Client: A tryptophan stands out in one loop of this site on the Tubby C-terminal domain-containing protein. How does my minibinder meet it?

Target sequence: MANQLSPPFGTPIIAHQYCAPGPHPVDLIITKERSRADNFTVTDTNGNIVFTVKSNLVSIVKPRKHSFLFDSHGNPIVHLRRSIQNNVWKAFRGQSEESRDLIFTRHNSSLFQLRLKFDVFLANNVTDVCDFKIKSSWSGRSWDVYIGDSNILVAQINTKLGTMFSREKYMVSVFPNIDHAFIVALILTLQL

Starting binder: MSDEEIEKGIKKEIKAMKQKLKEILEDIKKNGATDLSEAYAKMVLKKIRQLYEDLEEVEERMQ

A model of the two together, with the target as the first chain:
């Protein structure tokens, strides 16, 4: 019986420093930069930069989208890569693409027309049971992240006032002890 | 999906989230509140409010 009312304390996925102890959720603001590139800045609610994101397309021959998450000091911490053919995302430590540096994969759960769902598998998971599930809201204006196939909500992502005025900003709330760099990486797989 | 199917889905999810909230509140009553249990109850409540907003939107479309 692993049903705690809250997620386990201090379980890092990217790094322990991103597992904030609480009691308040970590609130982040993800803002798309005004360039045509898919670059983002992630701040706390006071405007302090927590992460930055830079994206590029890789070659016409092998169409893959690559995005890099950087810490506040400019160090690359996560490399996100998507295979367009099967829409599978892979996340690697730093700038790596090596299998030993894999952090997680994200897959389509089902193609339910109004409600998109995705399964997330941590690299050490050898089972068919996902570690996290991402679900869109019924309105399409938000996303929720759950542990496995449970109703244990660990993060919520909202657009500000719908898509018309704040499409380029996302408000993120991450429950205490959850690795918020990991959550940001997941959100990027939805926005890219 | 029809609006009727969407409405039923929202109502089912509201029921599930209310059951989760009930479990959290029962744990608080039995074992006392912690900062984390209160934070989680608030997060679940926020989701319930969002679901009711989605429900109102669908029901307005159906009128």

Consultant: That is the target's W138, touched by binder M1, I10 and E13. Most other contacts come from the binder's second helix, which lies against target strands and loops. Every structure and binding effect here is computed rather than measured.

Client: With that design as the baseline, what about D35G and Q50A? Binder D35 rests on target P23, and Q50 hydrogen-bonds to target S142, Q156 and N158.

Consultant: The pair is predicted to weaken binding, and the mutant has no reliable placement. Alanine cannot make those hydrogen bonds, and glycine may loosen the helix, so either could be responsible.

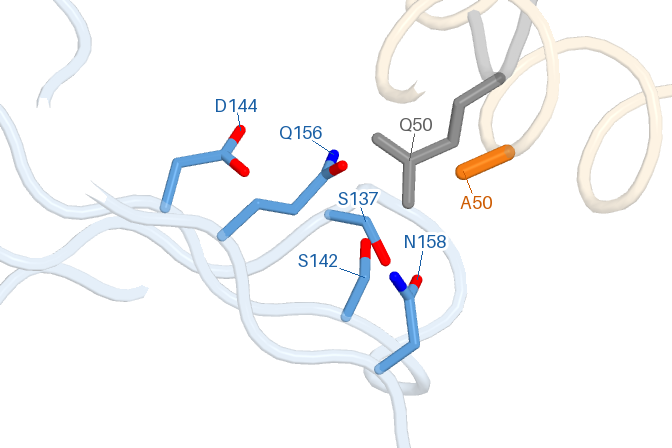
Q50A near target S142, Q156 and N158, with the old side chain gray, the new one orange and target residues blue. The close-ups each come from a single predicted structure, whose polar contacts are dashed; only those that persist from model to model count as bonds in the text.

Client: And D35F with Y40W? Binder Y40 lies against target L5, I152 and F175 and hydrogen-bonds to the L153 backbone.

Consultant: The modelled interaction gets much weaker, with an uncertain pose. Tryptophan lacks the tyrosine hydroxyl, and either larger side chain might crowd the interface.

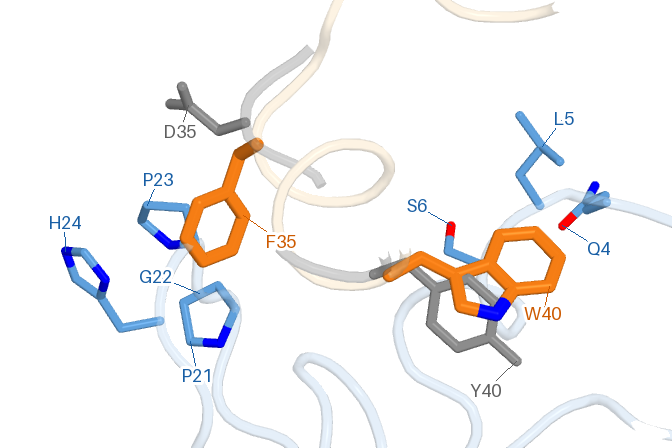
Y40W and D35F, overlaid on the baseline pose, near target L5, S6 and P23.

Client: What does K47N do? The lysine forms a salt bridge with target D144.

Consultant: The predicted effect is strongly negative, and no dependable pose emerges. Asparagine is short and neutral, which suggests that the lysine's reach and charge matter here.

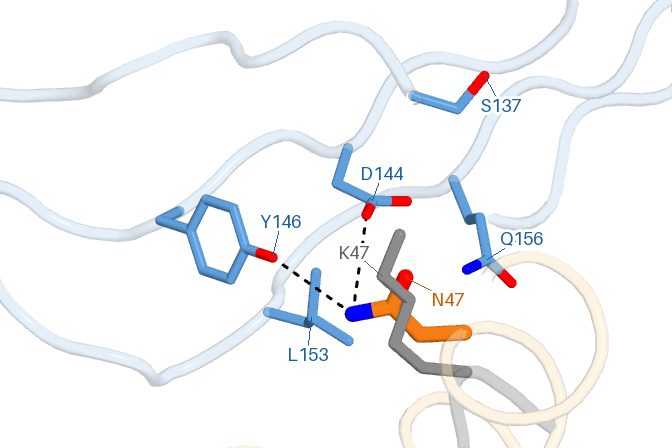
K47N beside target D144, L153 and Q156.

Client: How about E13D with Y40L? Besides Y40's contacts, that involves E13's salt bridge to target R115 and hydrogen bond to W138.

Consultant: The modelled interaction gets weaker, and the docking is uncertain. Aspartate may fall short of R115, while leucine gives up both ring and hydroxyl; the two effects cannot be separated.

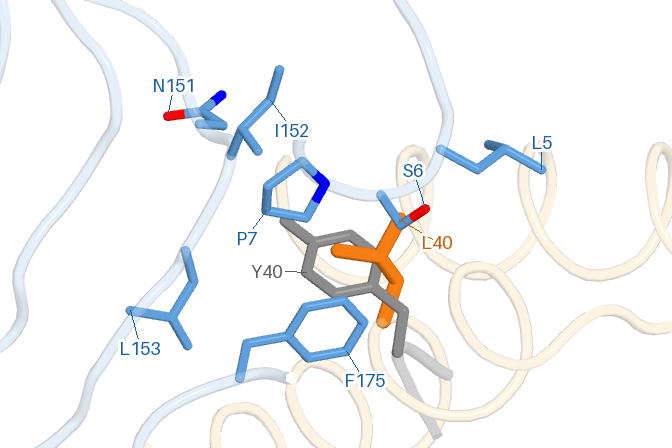
Y40L, overlaid on the baseline pose, near target L5, L153 and F175.

Client: What about D27N, where the aspartate touches target L5?

Consultant: It is predicted to strengthen binding, so it joins the baseline. Asparagine still touches L5, and binder M1 gains contact with target L114. A neutral amide may sit more comfortably beside a leucine than a charge does.

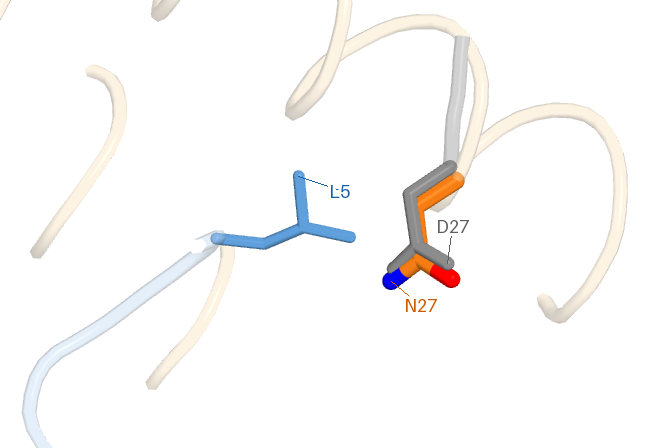
D27N beside target L5.

Client: And L51K? That leucine only grazes target W138.

Consultant: The predicted effect is large and negative, leaving the pose in doubt. So slight a contact doesn't explain that. Perhaps lysine disturbs the packing between the binder's helices or is repelled by target R115.

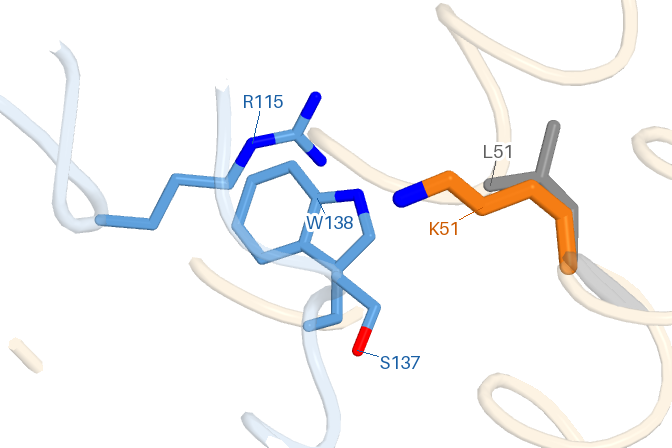
L51K, overlaid on the baseline pose, near target R115, S137 and W138.

Client: Suppose we combine E13F and E23Y. E13 bonds to target R115 and W138, while E23 brushes target L5.

Consultant: Together they are predicted to weaken binding greatly, and the mutant cannot be placed reliably. Losing the R115 salt bridge is a plausible cause, though E23Y may contribute.

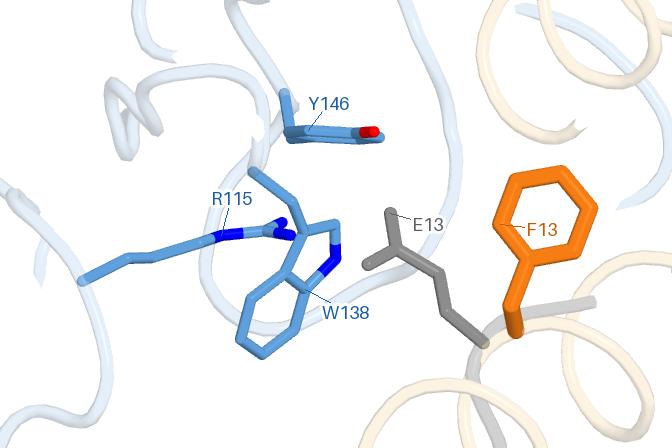
E13F, overlaid on the baseline pose, near target R115, W138 and Y146.

Client: What happens with L36K, at the leucine resting on target P176?

Consultant: The modelled interaction gets weaker, without a trustworthy pose. A charged side chain probably suits this nonpolar patch poorly.

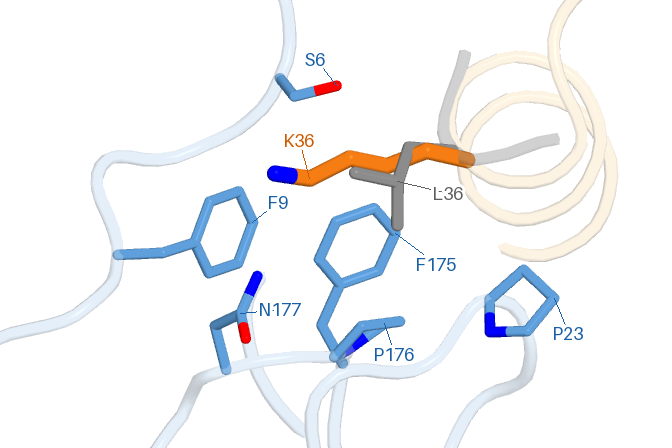
L36K near target P23, F175 and P176.

Client: And M43F? The methionine lies against target L153 and F175.

Consultant: That is predicted to strengthen binding greatly, and it enters the baseline. Phenylalanine keeps both contacts and adds target P25, V154, A155, Q156, S173 and V174, with a backbone hydrogen bond to Q156. The broad, rigid ring seems to fill a hollow that methionine only partly occupied.

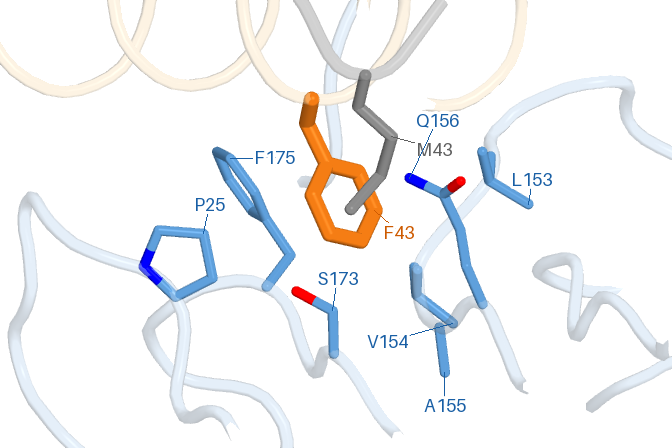
M43F among target P25, L153, Q156 and F175.

Client: What if that extensively packed ring becomes leucine, F43L?

Consultant: The modelled interaction gets far weaker. Leucine retains only target L153, so being hydrophobic is apparently not enough without the ring's size and shape.

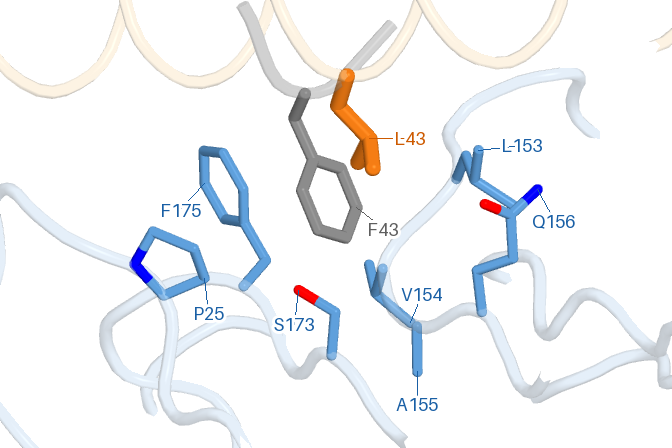
F43L among target P25, L153, Q156 and F175.

Client: How do K20H and D54E fare? Binder K20 hydrogen-bonds to the backbone of target N151, and D54 to target S139.

Consultant: The predicted effect is positive, and both go into the baseline. H20 keeps the backbone bond and adds another to N151. E54 hydrogen-bonds to target S137, S139 and S142 and lies against R141, probably thanks to its extra length. Either mutation could account for the gain.

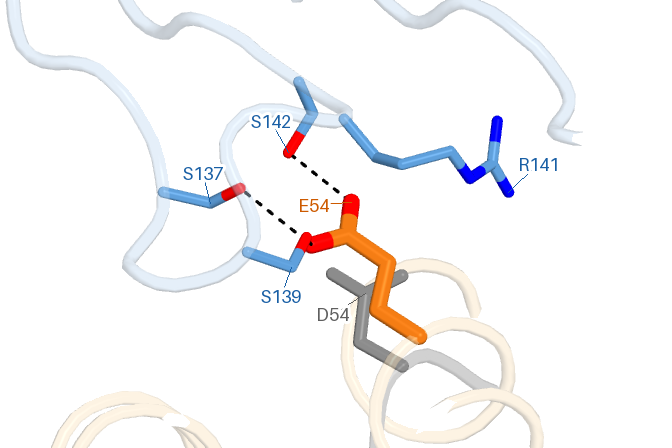
D54E beside target S137, S139, R141 and S142.

Client: What about L51I? The leucine now just skims target S137.

Consultant: It is predicted to weaken binding. Isoleucine makes no lasting target contact, and binder E13 loses its hold on target S137 and the W138 backbone. As with lysine, the cause may be indirect, through altered packing within the binder.

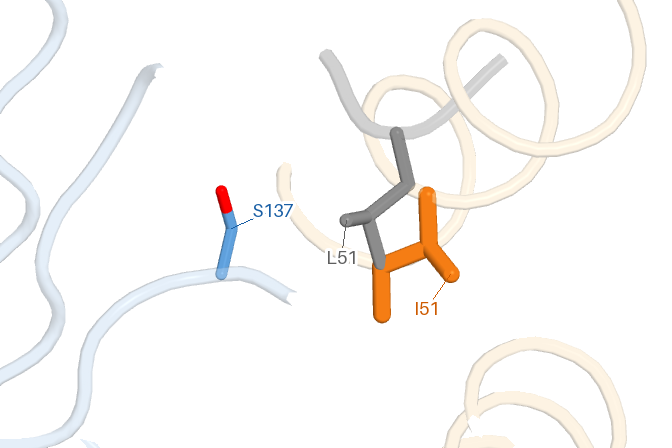
L51I near target S137.

Client: And L36I with K46H? L36 sits on target F175 and P176, and K46 on target Q156.

Consultant: The predicted effect is negative. I36 keeps both contacts and adds target P23, while H46 hardly reaches Q156. Binder E13 also loses contacts with target S137 and W138. Neither mutation can be singled out.

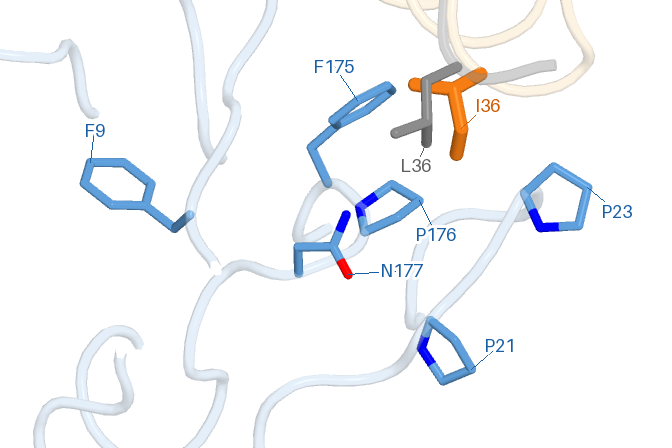
L36I near target P23, F175 and P176.

Client: Consider H20Y with F43Q. H20 has two hydrogen bonds to target N151, and F43 occupies the hollow by target L153 and F175.

Consultant: The modelled interaction gets much weaker, and the binder shifts. Y20 touches target N151 and I152 without those bonds, and Q43 keeps only L153 and F175. Losing the ring probably hurts, as with leucine, but H20Y may add to the cost.

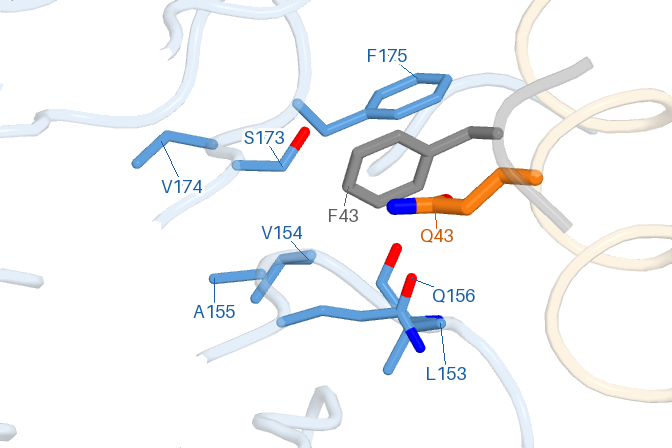
F43Q near target L153, Q156 and F175.

Client: What of G9E with E57Q? Binder G9 has only a faint contact with target W138, and E57 forms a salt bridge with target R141.

Consultant: The combination is predicted to weaken binding. E9 settles against W138, but Q57 loses the bridge and only brushes target S139. The missing charge may matter, though contacts along the first helix also rearrange.

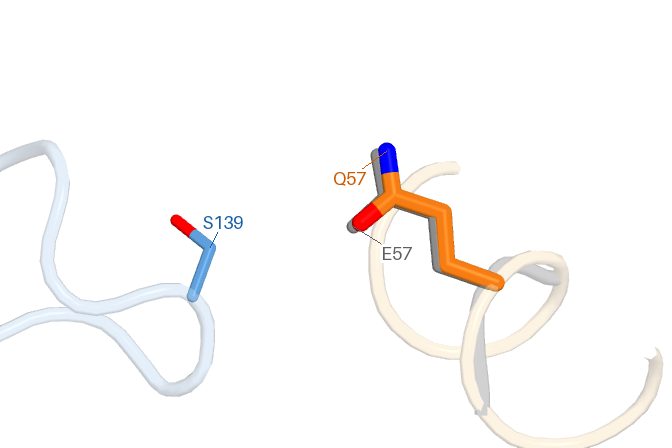
E57Q near target S139, with the old binder overlaid on the new pose.

Client: And Q50Y? The glutamine currently leans on target N158.

Consultant: The predicted effect is about neutral, so the baseline stays. Tyrosine hydrogen-bonds to the backbones of target R141 and T159 and touches S142, N158 and L161. Binder K46 and E54 each lose a contact, which may offset those gains.

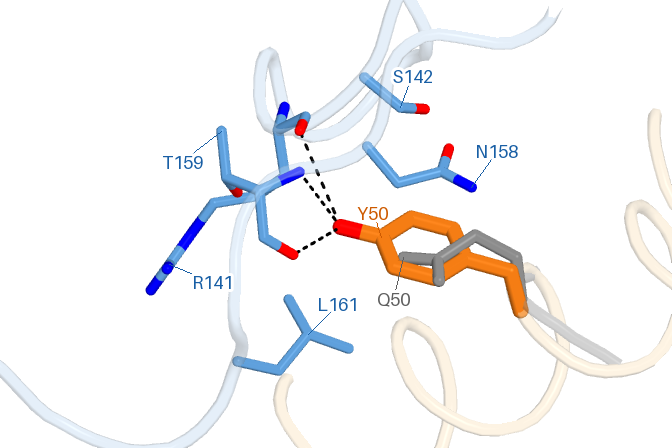
Q50Y among target R141, S142, N158, T159 and L161.

Client: How about F43Y with K46T, changing the ring in the hollow and the lysine on target Q156?

Consultant: The modelled interaction is essentially unchanged, and the baseline stands. Y43 keeps most of the packing and adds hydrogen bonds to the backbones of target Q156 and S173, while T46 scarcely meets Q156. Tyrosine appears to fit, although a gain from one mutation could mask a loss from the other.

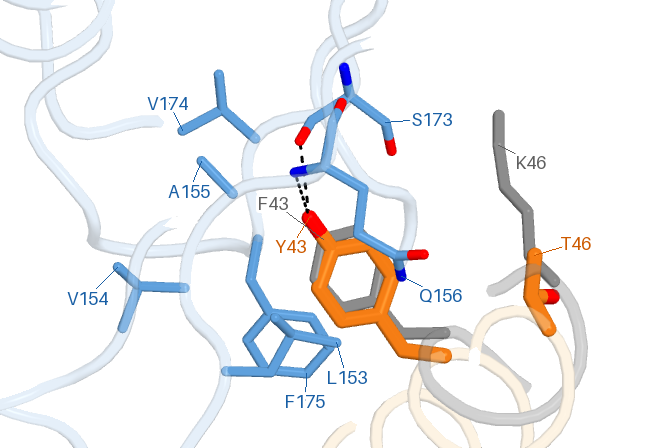
F43Y and K46T near target L153, Q156, S173 and F175.

Client: Which design comes out best overall?

Consultant: The one carrying K20H, D27N, M43F and D54E. It is predicted to bind far more strongly than the start, with a confidently modelled interface.

Final binder: MSDEEIEKGIKKEIKAMKQHLKEILENIKKNGATDLSEAYAKFVLKKIRQLYEELEEVEERMQ

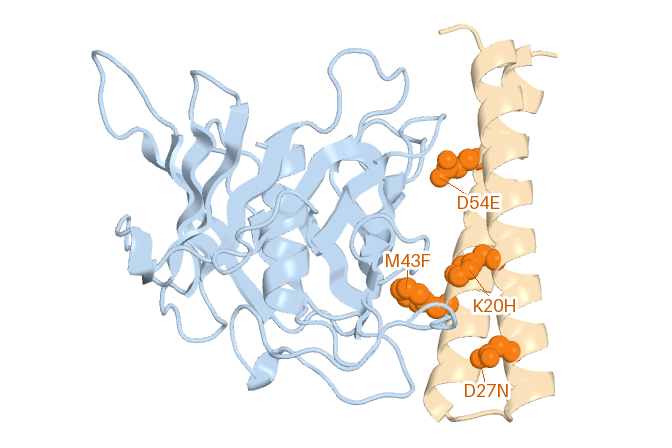
The final complex, with the target pale blue, the binder pale orange and side chains that differ from the start as orange spheres.

Client: So what does this target want from a binder?

Consultant: Above all, the predictions favor an aromatic ring at binder position 43, filling the hollow around target P25, L153 and F175. Beside it they favor a nonpolar residue at 36 and, on evidence from paired mutations only, tyrosine at 40.

Around that core, they favor lysine at 47 facing target D144 and neutral asparagine at 27 by target L5. Glutamates at 13 and 57, facing target R115 and R141, also look useful, as do histidine at 20 and glutamate at 54 for hydrogen bonding, though none was changed alone.

They argue against leucine or glutamine at 43, lysine at 36, asparagine at 47, and replacing L51 with lysine or isoleucine, even though that leucine hardly meets the target.